A tyrosine in a loop of the target, a CoA-binding protein from Bacillota, is the landmark of this site: the starting nanobody lays both an arginine and a phenylalanine from CDR3 against it. Nothing here is measured, since the structures are computed and each effect on binding is a call based on how a structure prediction model rates the interface.

Target sequence: MNKDLFLALNHWAVVGDVLNPEKFAYKIVQKLLRKGYEVSRVHPRGGDGVYVSLKDLPKQPDVLCLVINPKTGLEYVTEAAGLGVTHAWLQPGADAEEVVKHCQGLGMQVVQSCVLVELGLREKAEESRE

Starting nanobody: QVQLVESGGGLVQAGGSLRLSCAASGRTFNIYAYGWFRQAPGKEREFVAVVLRSSGDTDYAHSVKGRFTISRDNAKNTVYLQMNSLKPEDTAVYYCAVRERNRRGIFKTYWGQGTQVTVSS

Backbone model:
């Protein structure tokens, strides 16, 4: 589990309630964009600027970031593995044991952590070095 | 700003090997990671490999794991991609990438201009 390898990858597909400002999925999208990442918004119901399926994205994602219930997460993991995605970041609440095992069984590397926390810690560390 | 110069591409027979290199110049003290990506005709650019500058930890796309090796030389700010057991489906323009982190913690990705790799059957 190497968080820095994941954070070095540019294109993140964030699966969750990405249009609701009160939800972590929205906040994660905004933080990643602010930090210079390329972000695709994904949700099973779609929406304005929100894709239903990973195969419909204009570019293959480097990281699948799940911010959604585990049952729905399992479906997206299966699709991502079929497209050749090898990195899954599972937020708290999306990281049920069955989702982790499914990712690993498909040959994907898995991180179980909060993107907001990890980016924040690294921002603080860089500031201290300056 | 970072400037990237790729080299080592060319034409090779299936089963053969190539070694790509990419040197980063300019202000490079904030390099976080090096990567290789590729783009086949009519397809989107896809991830191939990444190496962290500090630790040397690496990761690979599933399609190249076991055949390709990424490495870096921190003294030269250079990243390499050793490509073995090449297949026609590896034919693409290969791009090196440098992920820099500025003083405000914002990442920026710089891309090389690409080098053609053609694998004949």
């Amino acid at each position: 589990m190497n968080k820095d390898l994941f954070l070095a990858l540019n294109h993140w597909a964030v699966v969750g309630d990405v249009l609701n400002p009160e939800k972590f999925a929205y906040k994660i999208v905004q933080k990643l964009l602010r930090k210079g990442y390329e972000v695709s918004r994904v949700h099973p119901r779609g929406g304005d600027g929100v894709y239903v399926s990973l195969k419909d994205l204009p570019k293959q994602p480097d990281v699948l970031c799940l911010v959604i219930n585990p049952k729905t997460g399992l479906e997206y993991v299966t699709e991502a593995a079929g497209l050749g995605v090898t990195h899954a970041w599972l937020q708290p609440g999306a990281d049920a044991e069955e989702v982790v095992k499914h990712c690993q069984g498909l040959g994907m590397q898995v991180v179980q952590s909060c993107v907001l926390v990890e980016l924040g810690l690294r921002e603080k560390a860089e500031e201290s070095r300056e | 700003q970072v400037q990237l110069v790729e080299s080592g591409g060319g034409l090779v027979q299936a089963g053969g090997s190539l070694r790509l290199s990419c040197a980063a110049s300019g202000r490079t003290f904030n390099i976080y990671a090096y990567g290789w990506f590729r783009q086949a005709p009519g397809k989107e650019r896809e991830f191939v490999a990444v190496v962290l500058r500090s630790s040397g930890d690496t990761d690979y796309a599933h399609s190249v794991k076991g055949r390709f090796t990424i490495s870096r030389d921190n003294a030269k700010n250079t990243v390499y991609l050793q490509m073995n057991s090449l297949k026609p489906e590896d034919t693409a323009v290969y791009y090196c990438a440098v992920r820099e982190r500025n003083r405000r913690g914002i990442f920026k990705t710089y891309w090389g201009q690409g080098t053609q790799v053609t694998v004949s059957s």

Numbering runs sequentially along each chain, with no antibody scheme. The landmark is target Tyr37, met by binder Arg99 and Phe107. CDR1 and CDR2 cover the target's helical Asp4, Leu5 and Ala8, while framework Phe47 rests on target Leu9 and His87. Each round mutates the parent, meaning the best design so far, and is compared with it.

Round 1 combines Thr58Ser in CDR2 with Lys108Arg in CDR3, and the pair ranks better, so both are kept. Position 58 only grazes target Leu5 either way, and position 108 has no lasting contact. Elsewhere, binder Glu44 gains a hydrogen bond to the backbone of target Gln60, and binder Asp57 comes off target Leu5. The benefit may be indirect and cannot be assigned to either mutation.

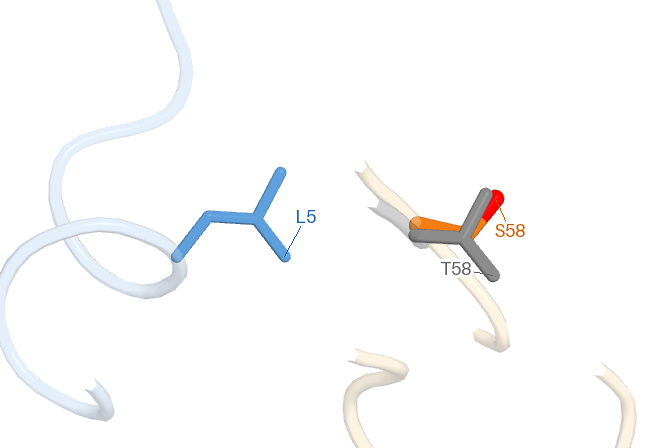
Thr58Ser beside target Leu5, with the old side chain gray, the new one orange and the target's residues blue. The close-ups each come from a single predicted structure, whose polar contacts are dashed; the discussion ignores those that don't recur across predictions.

Round 2 tries Leu52Thr in CDR2 with Asn102His in CDR3, and the design is predicted to bind far more weakly. In the parent, Leu52 lies against target Asp4 and Leu5, while Asn102 has no stable partner. The variant cannot be placed reliably. Lost leucine packing is a reasonable suspicion, but the pair does not isolate it.

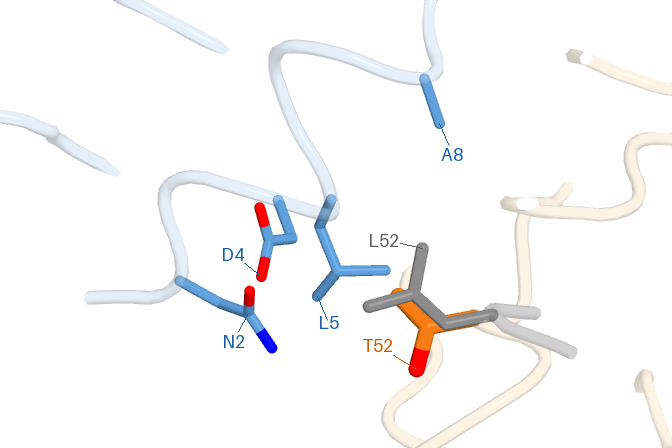
Leu52Thr with target Asn2, Asp4, Leu5 and Ala8.

Round 3 pairs Asp59Gln in CDR2 with Ile106Ala in CDR3 and ranks far worse. The parent's Asp59 hydrogen-bonds to target His87 and touches target Leu5 and Gln109, while its Ile106 leans on target Lys35. One mutation removes a charge and the other trims a nonpolar side chain. Either could matter, and there is no trustworthy pose to inspect.

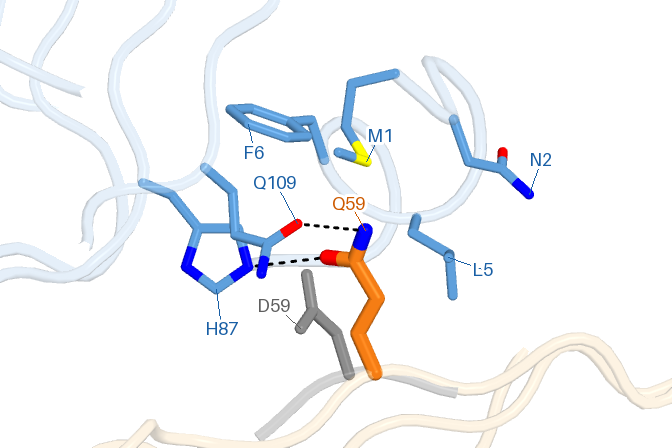
Asp59Gln among target residues including Leu5, His87 and Gln109.

Round 4 makes Tyr32His in CDR1 and Arg104Asn in CDR3, with a negative predicted effect. His32 still touches target Ala8 but lacks the tyrosine's hydrogen bonds to target Asp4. Position 104 loses its backbone hydrogen bond to target Lys35, and binder Glu44 lets go of target Lys59 and Gln60. Which of these losses matters, if any, is unresolved.

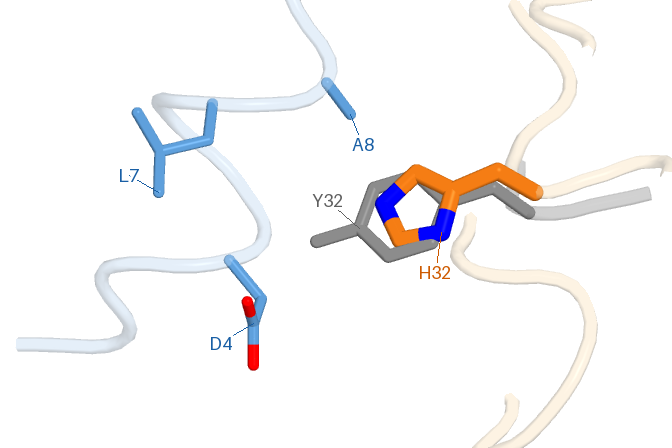
Tyr32His with target Asp4, Leu7 and Ala8.

Round 5 tests Asn102Ser alone, which ranks about the same, so the parent stays. Serine merely brushes target Glu126, as befits an exchange of small polar residues at the fringe of the interface.

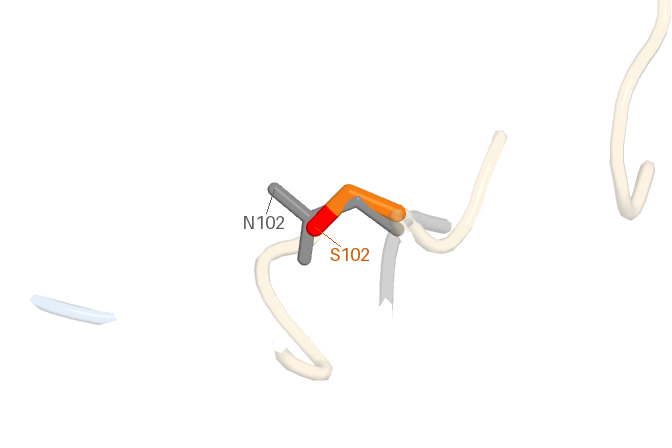
Asn102Ser, with no target residue near enough to draw.

Round 6, Leu52Tyr, is predicted to impair binding severely. The model finds no dependable arrangement for the complex. A plausible reading is that the bulky, polar-tipped ring cannot sit where leucine fits against target Asp4 and Leu5.

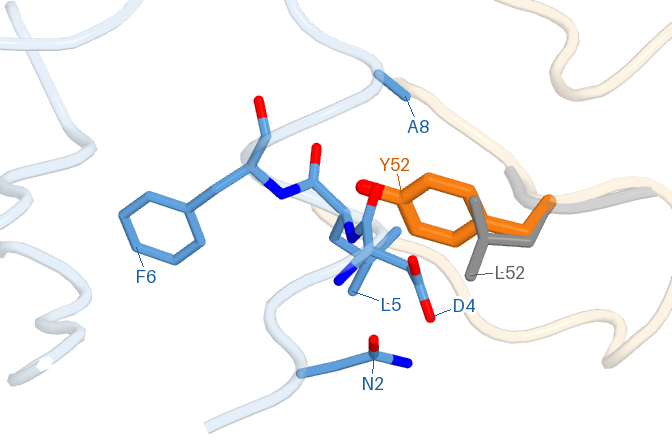
Leu52Tyr laid onto the parent's pose, with target Asn2, Asp4, Leu5, Phe6 and Ala8.

Round 7 brings Tyr32Phe together with Phe107Leu, and this design is predicted to bind more tightly, becoming the parent. Phe32 gives up the hydrogen bonds to target Asp4 and settles against target Leu7 and Ala8, nonpolar neighbours that suit a plain ring. Leu107 preserves both the main-chain hydrogen bond with target Lys35 and the contact with target Tyr37.

The binder also loses the Glu44 bond to target Gln60 and an Arg101 salt bridge to target Glu126. These polar contacts therefore look dispensable here, though neither mutation can take the credit alone.

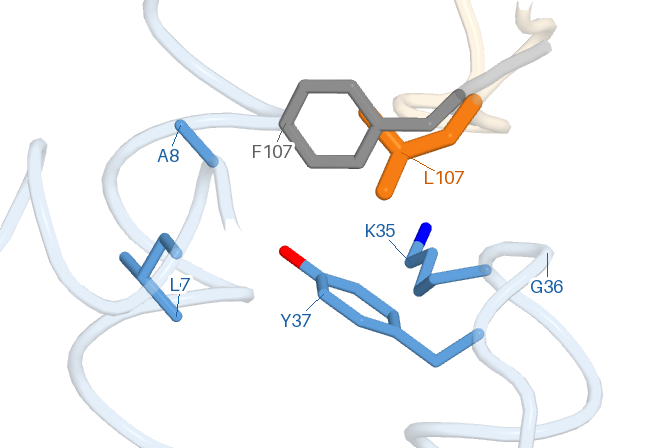
Phe107Leu with target Leu7, Ala8, Lys35, Gly36 and Tyr37.

In round 8, Asn102Thr ranks worse. Both residues only skim target Glu126. Binder Asn30 gains a hydrogen bond to that glutamate, while binder Phe32 loses target Leu7. Since serine is tolerated, threonine's branching may be disturbing the loop.

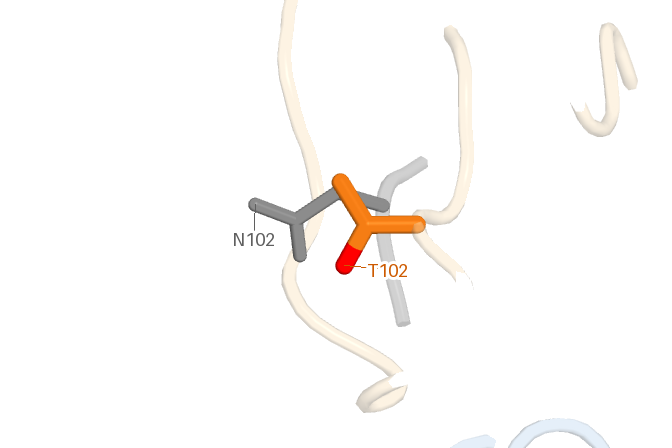
Asn102Thr, with no target residue within drawing distance.

Round 9 puts Asn30Gln into CDR1, leaves predicted binding essentially unchanged, and is not kept. The longer amide reaches target Arg129 for a hydrogen bond, but binder Arg103 loses its salt bridge to target Glu130. The changes may cancel.

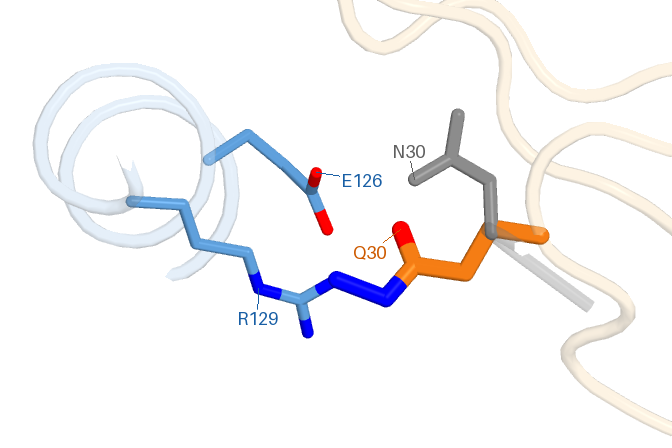
Asn30Gln with target Glu126 and Arg129.

Round 10 tries Leu52Val, and the predicted effect is strongly negative, again without a reliable pose. Valine is nonpolar too, but shorter and branched closer to the backbone. The patch at target Asp4 and Leu5 seems to need leucine's reach and shape as well as its hydrophobicity.

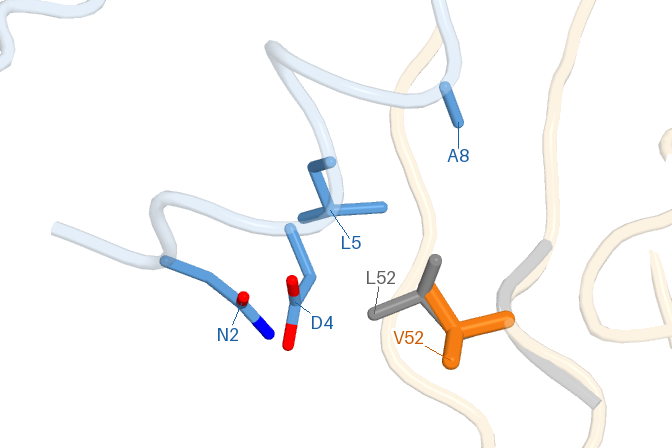
Leu52Val laid onto the parent's pose, with target Asn2, Asp4, Leu5 and Ala8.

Round 11, Ile106Glu, is predicted to improve binding and is carried forward. Old and new side chains alike make only glancing contact with target Arg34 and Lys35, so direct contacts do not explain the gain. A negative charge near these basic residues could help through longer-range attraction.

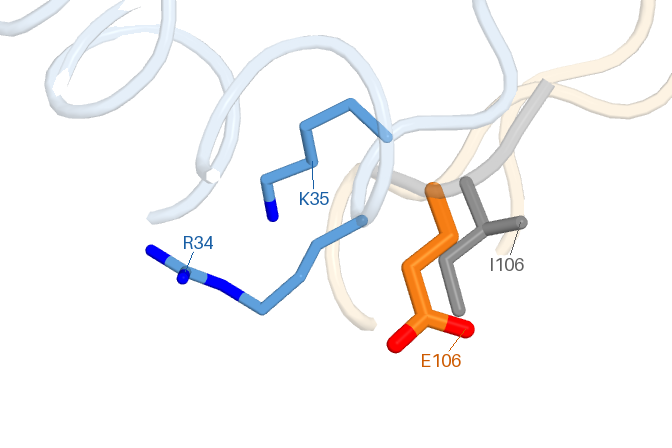
Ile106Glu with target Arg34 and Lys35.

Round 12 makes Asp59Glu, which ranks far worse. Glutamate touches target Leu5 and His87, but its hydrogen bond goes to target Gln109 instead of His87. Binder Val50 and Arg99 also lose contacts with target Leu9. The charge is unchanged, so the extra methylene probably misplaces the carboxylate. The equally long glutamine in round 3 fits that reading.

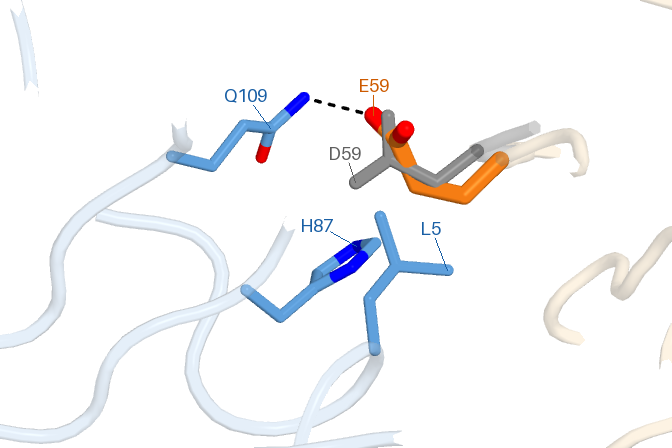
Asp59Glu with target Leu5, His87 and Gln109.

With Arg104Tyr in round 13, the design is predicted to bind more weakly. The backbone hydrogen bond to target Lys35 survives, but binder Arg101 comes off target Arg122, and binder Arg99 loses its bond to the backbone of target Leu9. Arginine's charge, also removed in round 4, may suit nearby target Glu123, although no salt bridge is seen.

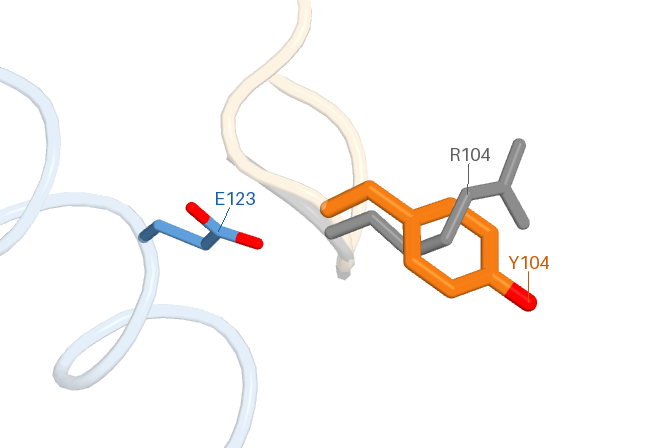
Arg104Tyr with target Glu123.

Round 14 introduces Leu107Tyr, and the predicted effect is positive, giving a new parent. Position 107 keeps its contacts with target Lys35 and Tyr37. Farther away, binder Phe47 gains packing against target His87, and binder Asp59 shifts its packing from that histidine to target Leu5 and Gln109. The larger side chain may seat the whole nanobody differently. Binder Glu44 leaves target Pro58, and the Arg99 bond to target Leu9 goes here too, so that loss alone is unlikely to explain rounds 12 and 13.

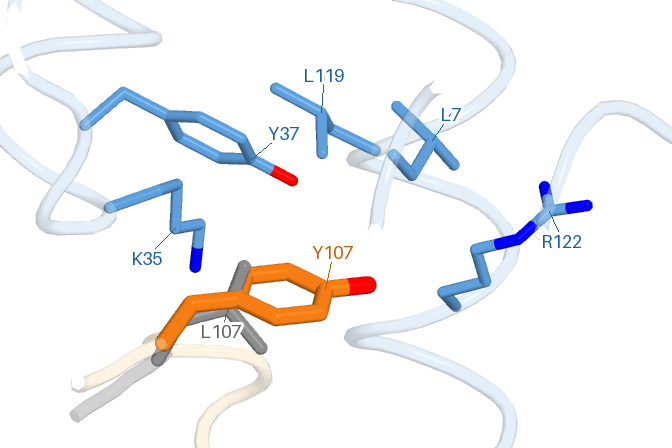
Leu107Tyr with target Leu7, Lys35, Tyr37, Leu119 and Arg122.

Round 15, Tyr107Phe, is predicted to bind much more weakly. Contacts with target Lys35 and Tyr37 persist, but packing is lost between binder Asp59 and target Gln109, and between binder Arg99 and target Asn10. Binder Asn30 gains a hydrogen bond to target Glu126. Only a hydroxyl has been removed, so it appears important, though the contacts reveal no partner for it.

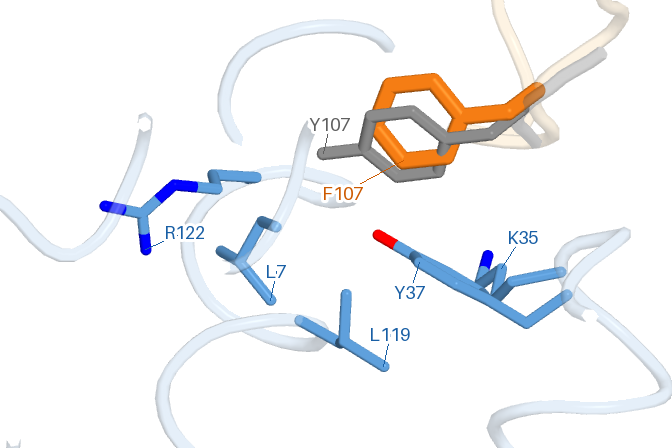
Tyr107Phe with target Leu7, Lys35, Tyr37, Leu119 and Arg122.

Round 16 makes Thr109Val in CDR3 and ranks far worse. Either side chain scarcely reaches target Asn10. However, binder Arg99 loses its packing there and its hydrogen bond to the backbone of target Ala8, and binder Asp59 leaves target Leu5. Valine has nearly threonine's shape, so the hydroxyl may help organise the loop around Arg99.

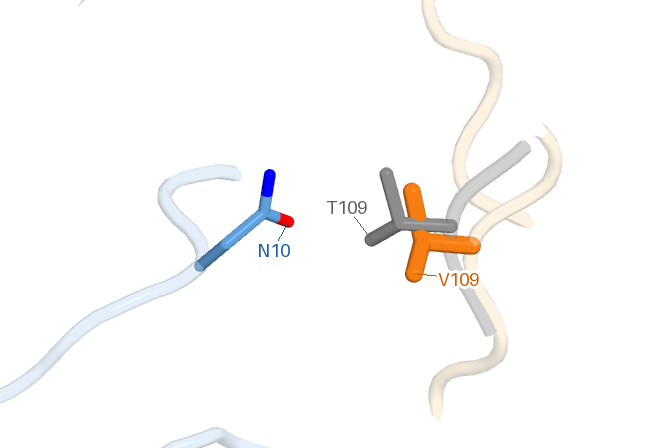
Thr109Val with target Asn10.

Round 17 combines the reversion Ser58Thr with Thr109Asp, and the pair is predicted to impair binding. Both positions remain marginal contacts. Binder Arg99 gains a hydrogen bond to the backbone of target Leu7, while binder Phe47 and Asp59 lose packing against target His87 and Gln109, respectively. The cost cannot be divided between the mutations.

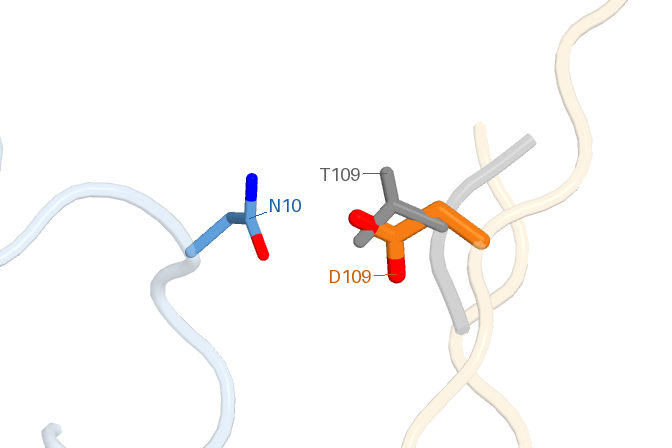
Thr109Asp with target Asn10.

The best design overall is the one from round 14, which ranks far better than the start and has a confidently predicted interface. Relative to the start, it carries Tyr32Phe, Thr58Ser, Ile106Glu, Phe107Tyr and Lys108Arg.

Its sequence: QVQLVESGGGLVQAGGSLRLSCAASGRTFNIFAYGWFRQAPGKEREFVAVVLRSSGDSDYAHSVKGRFTISRDNAKNTVYLQMNSLKPEDTAVYYCAVRERNRRGEYRTYWGQGTQVTVSS

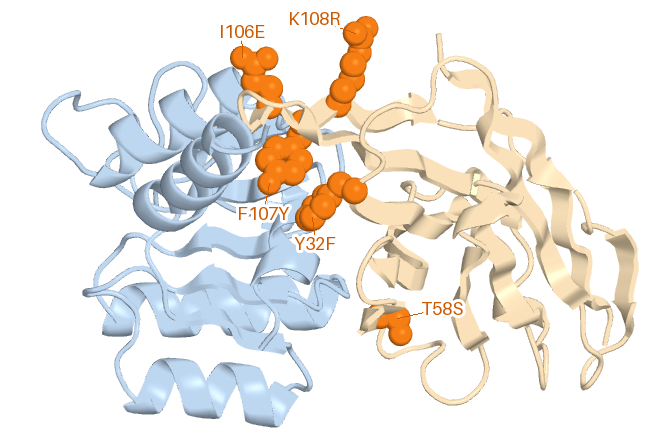
The whole final complex, with the target pale blue, the binder pale orange and the side chains that differ from the start as orange spheres.

Against this target, the predictions favor a precise fit in CDR2: leucine at 52 on target Asp4 and Leu5, and the short aspartate at 59 bonded to target His87. Alongside these, nonpolar binder Phe47 and Val50 cover target Leu9, and binder Phe32 covers target Ala8. In CDR3, they favor tyrosine at 107 against target Tyr37, with binder Arg99 spanning target Ala8, Asn10 and Tyr37, although Arg99 itself is untested. They also prefer glutamate at 106 near target Arg34 and Lys35, arginine at 104 and threonine at 109.

The predictions argue against shrinking or enlarging binder Leu52, lengthening Asp59, placing threonine at 102, or removing the hydroxyl at 107 or 109. Several of those substitutions look conservative, yet a single methylene or hydroxyl is enough for a large predicted loss on this surface.